Researcher: How can a helical minibinder grip a surface that mixes positive charges, exposed backbone and small nonpolar patches, when water competes for every polar group? The target is large ribosomal subunit protein bL9 from Erwinia tasmaniensis.

Target sequence: MQVILLDKVANLGSLGDQVNVKAGYARNFLVPQGKAVPATKKNVEFFETRRAELEAKVADVLAAAHARAEKINALGTVTLASKSGDEGKLFGSIGTRDIADAVTAAGVEVAKSEVRLPNGVLRTTGEHEVDFQVHSEVFAKLTVNIVAEA

Starting binder: SVEEYRREIRELEAQIRVLEAKMKPIDQVLDVLEAQEAAIKNSPDAKSPEGKAALDALEDQAEVLFQQNTVLYKQREAAKSRKEDVEQALDNAQ

In silico complex, binder last:
């Protein structure tokens, strides 16, 4: 299946490239997420009439993502309190929504979907390094410090 | 309550299964349309008025199905995200 990329996609190409992909990848990832459209005659013609506008929009989104990543990095550490028992084990857990809410409360808007917890929710007190993906190419990190709730 | 969370998780799982069942036949029709498009593109008639009209009709049909699939995809992803939140709420309530 051939698609036109509406953004840079790692290992596929850049904005405006027409690439062949497996149909399932287009249907379940690229098209629904707005990263590509089917390379129909109508879509090719529409893309070419708006190329400069789309390029400018993609550049603006990328620049805003870099600025937001710098703000996340500049926070350095965000502290959350959670109920814990002996030996620093939490009674519950701290997940991506909790972290996104804490960072947003600290002054940088972050969605739950932008938080990366590859080993799942956090279950202990102490310092945890957390990665954020704020754009397909843009990452940030900070320390989430989980302290015992009084 | 724990039982309310468990019930919501089961309901979300059922919703996800229904959405996936609706997406599967759309995926199958799109596979057929792609094969039909490839057959016309590889035929002697590919650049004839009849071949171009047939390709345009197939592309129009595929566009409608892509739009329908995108709606279902977004609904499924919203349900998956809600299920994740409820699962964490359940974990915190135990």
């Amino acid at each position: 299946m051939q698609v036109i990329l509406l953004d840079k996609v790692a290992n596929l190409g850049s904005l405006g490239d027409q690439v062949n992909v497996k149909a399932g990848y287009a249907r379940n990832f690229l098209v629904p997420q707005g990263k590509a459209v089917p390379a129909t005659k109508k879509n090719v013609e529409f893309f070419e009439t708006r190329r400069a506008e789309l390029e400018a929009k993609v550049a603006d989104v990328l620049a805003a993502a870099h600025a937001r990543a710098e703000k996340i990095n500049a926070l350095g550490t965000v502290t959350l309190a959670s109920k814990s028992g002996d030996e620093g084990k939490l009674f519950g857990s701290i997940g991506t929504r909790d972290i996104a809410d804490a960072v947003t409360a600290a002054g940088v808007e972050v969605a739950k979907s932008e938080v990366r917890l590859p080993n799942g929710v956090l279950r202990t007190t102490g310092e945890h390094e957390v990665d954020f993906q704020v754009h397909s190419e843009v990452f940030a990190k900070l320390t989430v410090n989980i302290v015992a709730e009084a | 309550s724990v039982e309310e969370y468990r019930r919501e998780i089961r309901e979300l799982e059922a919703q996800i299964r229904v959405l996936e069942a609706k997406m599967k036949p759309i995926d199958q029709v799109l596979d057929v349309l792609e094969a039909q498009e490839a057959a016309i593109k590889n035929s002697p008639d590919a650049k004839s008025p009849e071949g171009k009209a047939a390709l345009d009709a197939l592309e129009d049909q595929a566009e409608v199905l892509f739009q329908q699939n995108t709606v279902l995809y977004k609904q499924r992803e919203a349900a998956k995200s809600r299920k994740e939140d409820v699962e964490q709420a359940l974990d915190n309530a135990q």

Modeller: The structures and binding outcomes here are all predictions, with no measurements behind them. The binder's first helix meets target Arg27, while its second runs from the patch around target Pro32 to target Arg97, Lys112 and Arg123.

Researcher: The first swap is Asp56→Glu, in the second helix, where the aspartate has no lasting target contact. What happens?

Modeller: The design ranks better and becomes the running best. Glu56 makes no lasting contact either, so the interface doesn't explain the gain.

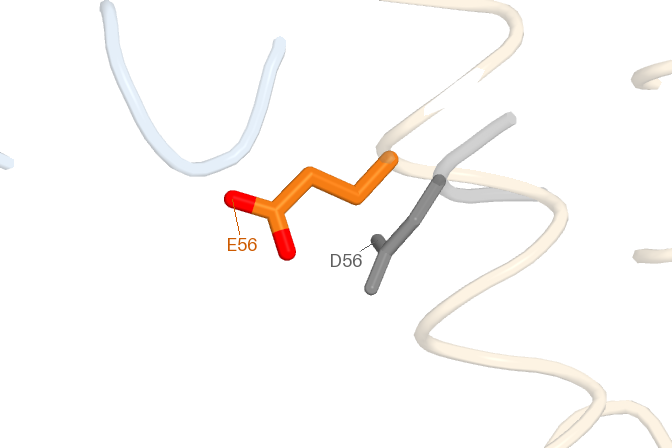
Asp56→Glu, with the old side chain gray and the new one orange; target residues, blue in these close-ups, are too distant to appear here. These views use one predicted model apiece and draw its polar contacts as dashes; the text follows the consensus of the predictions, so the two can differ.

Researcher: What about Glu34→Val? That first-helix glutamate forms a salt bridge with target Arg27.

Modeller: Predicted affinity is far lower, and no reliable bound arrangement emerges. Valine cannot pair with arginine's charge, which probably accounts for part of the loss.

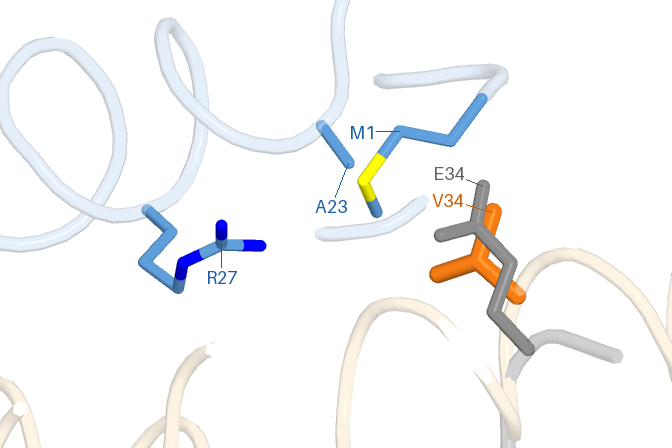
Glu34→Val beside target Met1, Ala23 and Arg27.

Researcher: And Glu34→Trp with Asp85→Glu? Glu34 pairs with target Arg27, while Asp85, in the second helix, nestles against target Arg97 and Lys112, forming salt bridges.

Modeller: This ranks far worse, and the binder cannot be placed with confidence. Losing the Arg27 bridge or lengthening the acid at 85 could each be responsible.

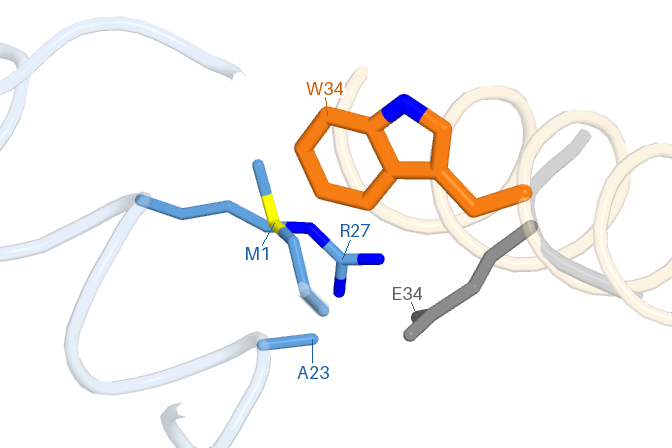
Glu34→Trp, laid onto the earlier design's pose, with target Met1, Ala23 and Arg27.

Researcher: How about Lys74→Arg with Gln88→Arg, both in the second helix? Lys74 grazes target Pro32, and Gln88 hydrogen-bonds to target Asp98 and the Ser93 backbone.

Modeller: Predicted affinity is lower. Arg74 still grazes the proline, and Arg88 keeps the backbone bond while forming a salt bridge with Asp98. These reasonable-looking contacts leave the drop unexplained.

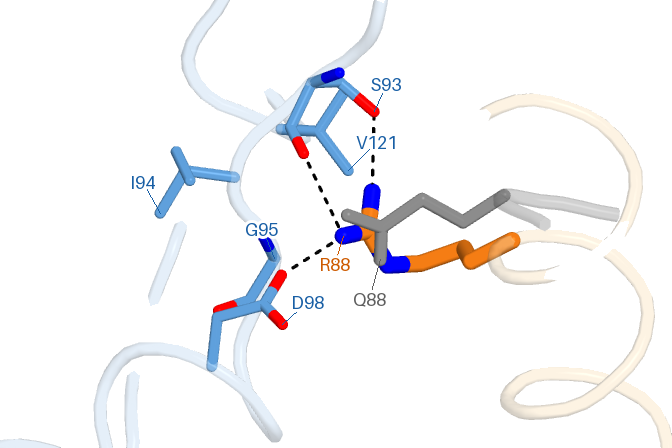
Gln88→Arg among target Ser93, Ile94, Gly95, Asp98 and Val121.

Researcher: Take Leu30→Met with Asp85→Ala. First-helix Leu30 lies against target Arg27 and hydrogen-bonds to it through its backbone; Asp85 bridges target Arg97 and Lys112.

Modeller: The pair is predicted to be very damaging, yielding no dependable model of the complex. Removing the acid between those positive residues is a plausible cause, though methionine may contribute.

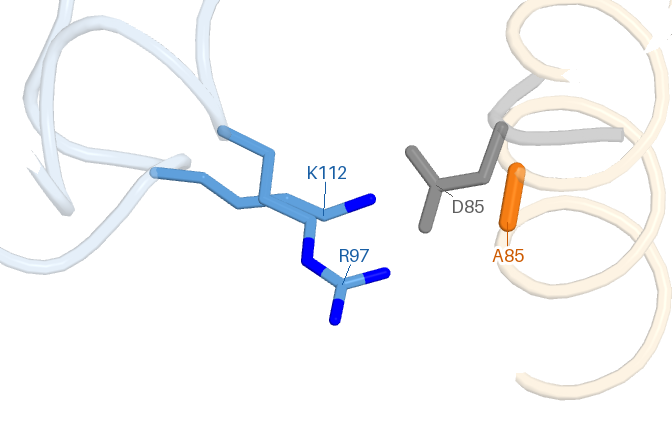
Asp85→Ala beside target Arg97 and Lys112.

Researcher: What of Ser81→Trp with Asp91→Trp, late in the second helix? Ser81 hydrogen-bonds to target Lys112, and Asp91 pairs with target Arg123.

Modeller: That design ranks worse. Trp81 keeps the backbone bond and rests on target Lys112 and Ser113, while Trp91 leans on Arg123 without a salt bridge. Binder Asn92 gains a hydrogen bond to target Ser93, but binder Gln88 loses its bond there, and binder Asp85 loses its packing against target Arg97. Added bulk seems a poor substitute for polar pairing.

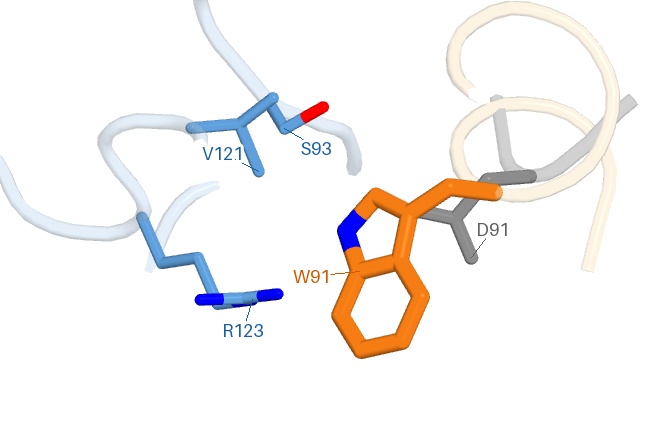
Asp91→Trp near target Ser93, Val121 and Arg123.

Researcher: And Lys52→Glu with Lys83→Leu? Neither second-helix lysine steadily touches the target.

Modeller: Predicted affinity is higher, so both join Glu56 in the running best. Neither new residue makes steady contact. A more negative binder may suit this positive site, but that is an inference, and neither swap is isolated.

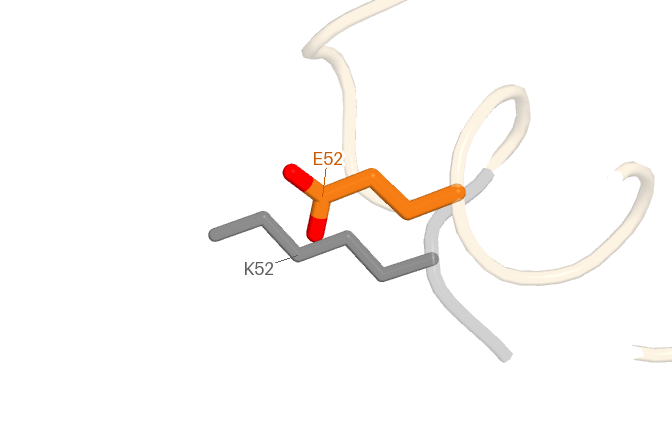
Lys52→Glu, with no target residue near enough to draw.

Researcher: Consider Asp85→Trp with Gln88→His. The aspartate pairs with target Arg97 and Lys112; the glutamine bonds to target Ser93 and Asp98.

Modeller: Predicted affinity is much lower. Neither replacement holds on to the target, binder Ser81 loses its bonds to Lys112, and binder Asp91 loses its bridge to target Arg123. The polar contacts along this stretch appear to depend on one another.

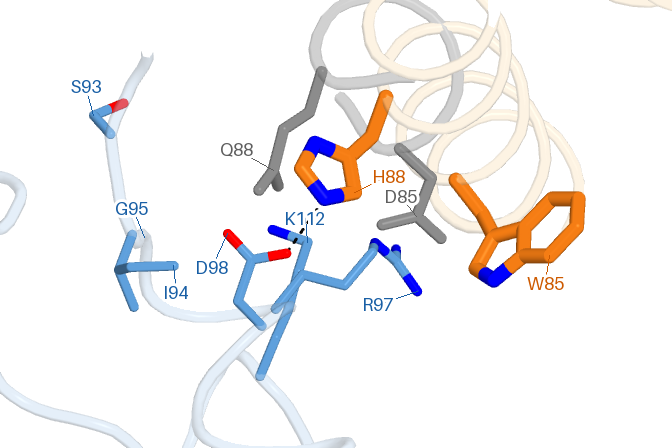
Gln88→His and Asp85→Trp facing target Ser93, Arg97, Asp98 and Lys112.

Researcher: What about Leu30→Glu with Glu84→Thr? Leu30 rests on target Arg27, and second-helix Glu84 forms a salt bridge with target Lys112.

Modeller: It ranks far worse. Glu30 still lies against Arg27 but lacks the backbone bond, Thr84 only brushes Lys112, and binder Glu34 loses its Arg27 bridge. An extra acid may disturb the pairing around that arginine, although the lost bridge at 84 could matter too.

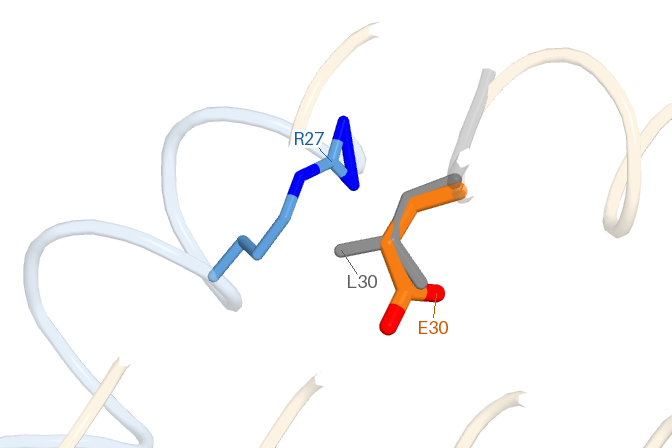
Leu30→Glu beside target Arg27.

Researcher: And Glu34→Ile with Glu56→Leu? The former glutamate pairs with target Arg27; the latter has no steady partner.

Modeller: Together they are predicted to be damaging. Ile34 settles against target Met1, and Leu56 stays unengaged. The nonpolar contact probably fails to repay the lost salt bridge, and both swaps remove negative charge.

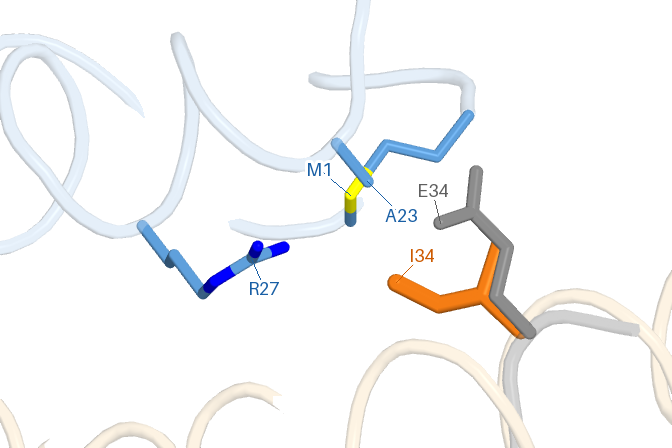
Glu34→Ile with target Met1, Ala23 and Arg27.

Researcher: How does Glu56→Gln with Asn69→Gln fare? Glu56 lacks a steady contact, while second-helix Asn69 hydrogen-bonds to the backbone of target Arg27.

Modeller: It ranks worse. Gln56 skims target Lys42, and Gln69 only brushes target Arg27 and Asn28, though binder Asp91 gains a hydrogen bond to target Serine 93. The longer amide at 69 may not fit the geometry of the backbone bond; the charge lost at 56 may also count.

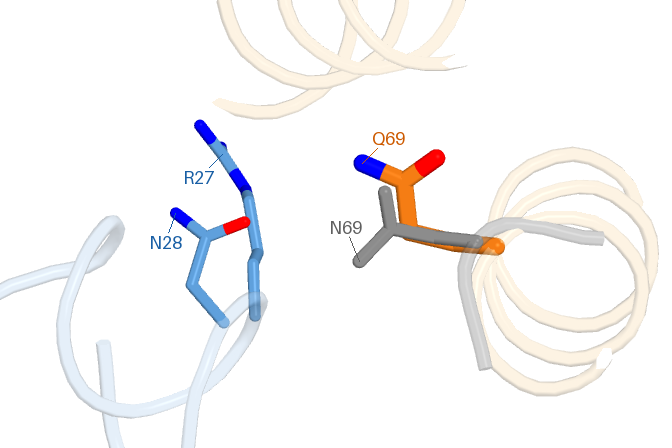
Asn69→Gln beside target Arg27 and Asn28.

Researcher: What does Leu30→Asp do alone, given the leucine's packing and backbone bond with target Arg27?

Modeller: Predicted affinity is far lower. Asp30 touches Arg27 and forms a salt bridge, and binder Phe66 gains contact with target Ala26, but the backbone bond and binder Glu34's bridge disappear. As with glutamate here, a new acid seems to disrupt an existing pairing.

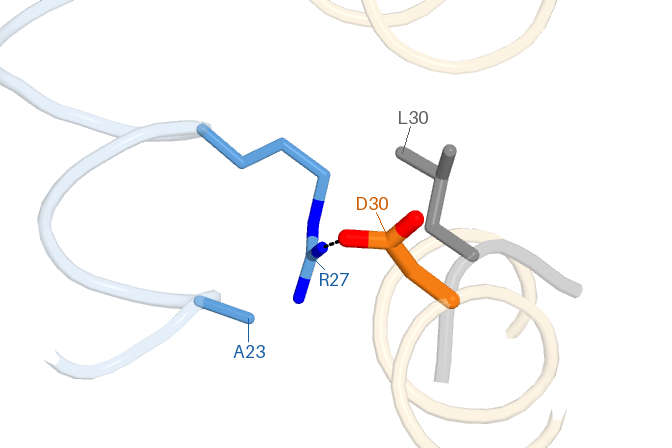
Leu30→Asp near target Ala23 and Arg27.

Researcher: And Asn69→Phe with Asn92→Glu? These second-helix asparagines hydrogen-bond to the target backbone, at Arg27 and Ser93 respectively.

Modeller: The combination is predicted to be severely damaging. Both bonds vanish: Phe69 lies against target Arg27 and Asn28, and Glu92 against target Gly92, close to target Asp98. Binder Gln88 picks up target Val121, while binder Tyr73 loses its bond to target Gln33. Lost hydrogen bonds and repulsion between the acids are likely causes.

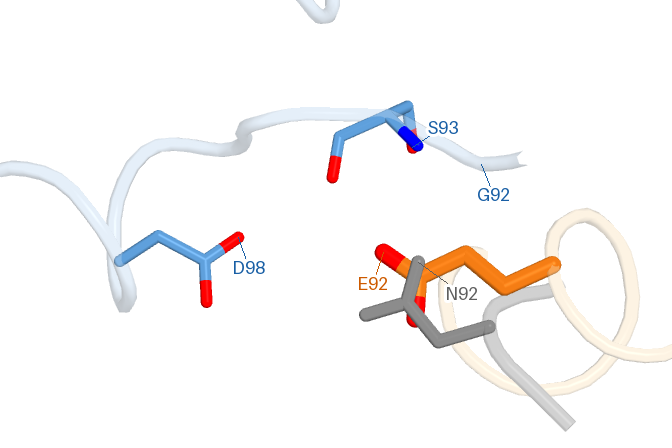
Asn92→Glu near target Gly92, Ser93 and Asp98.

Researcher: What about Leu30→Gln with Tyr73→Ile? Leu30 has its contacts with target Arg27, and second-helix Tyr73 rests on target Pro32 and bonds to target Gln33.

Modeller: This ranks better, and both swaps enter the running best. Gln30 lies along Arg27 without the backbone bond. Ile73 gives up the Gln33 bond but fits against target Asn28 and Pro32, perhaps because a compact nonpolar side chain suits that patch. This design alone cannot apportion the credit.

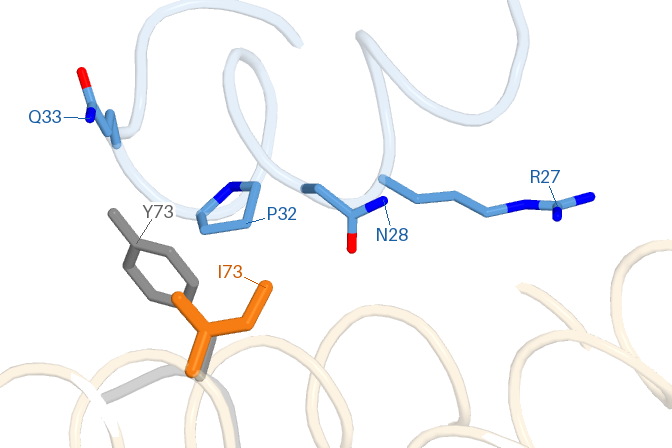
Tyr73→Ile among target Arg27, Asn28, Pro32 and Gln33.

Researcher: And Gln30→Leu, returning leucine to where glutamine touches target Arg27?

Modeller: Predicted affinity is about the same, so the running best keeps Gln30. Leucine retains the packing and restores the backbone bond. Since either residue is tolerated, the preceding gain probably comes from Ile73.

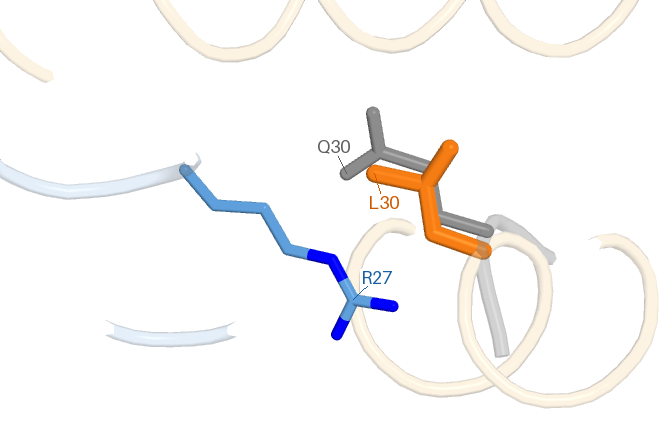
Gln30→Leu beside target Arg27.

Researcher: Which design is best overall?

Modeller: The one carrying Leu30→Gln, Lys52→Glu, Asp56→Glu, Tyr73→Ile and Lys83→Leu. It ranks far better than the start, with a confidently predicted interface.

Its sequence: SVEEYRREIRELEAQIRVLEAKMKPIDQVQDVLEAQEAAIKNSPDAKSPEGEAALEALEDQAEVLFQQNTVLIKQREAAKSRLEDVEQALDNAQ

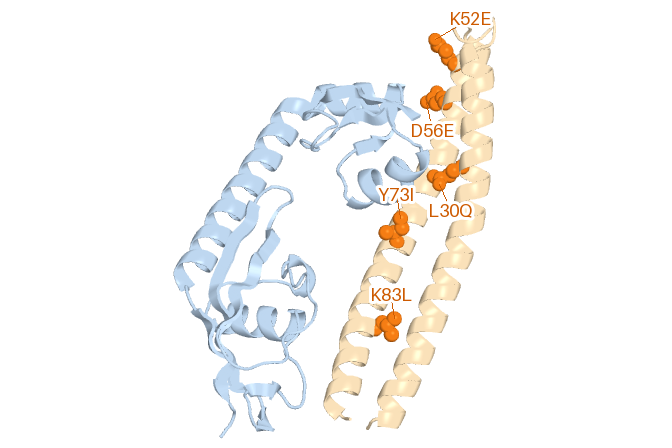
The final complex, with the target pale blue, the binder pale orange and side chains that differ from the start as orange spheres.

Researcher: So what does this target want from a binder?

Modeller: The predictions favor acids facing its positive residues: binder Asp31 and Glu34 at target Arg27, Glu84 at target Lys112, Asp85 between that lysine and target Arg97, and Asp91 at target Arg123. They favor keeping binder Ser81 and the amides Asn69, Gln88 and Asn92 for hydrogen bonds, though much of this evidence comes from paired swaps.

For packing, they favor neutral glutamine or leucine at binder position 30 and isoleucine at 73. Binder Phe66 covers target Met1, Arg27, Val31 and Pro38, with binder Glu59 and Thr70 also making contact; like Asp31, these are never varied. Away from the interface, a more negative charge may help.

The predictions argue against an acid at binder position 30, nonpolar replacements for Glu34, changes to Asp85, and bulky residues in place of the second helix's polar contacts.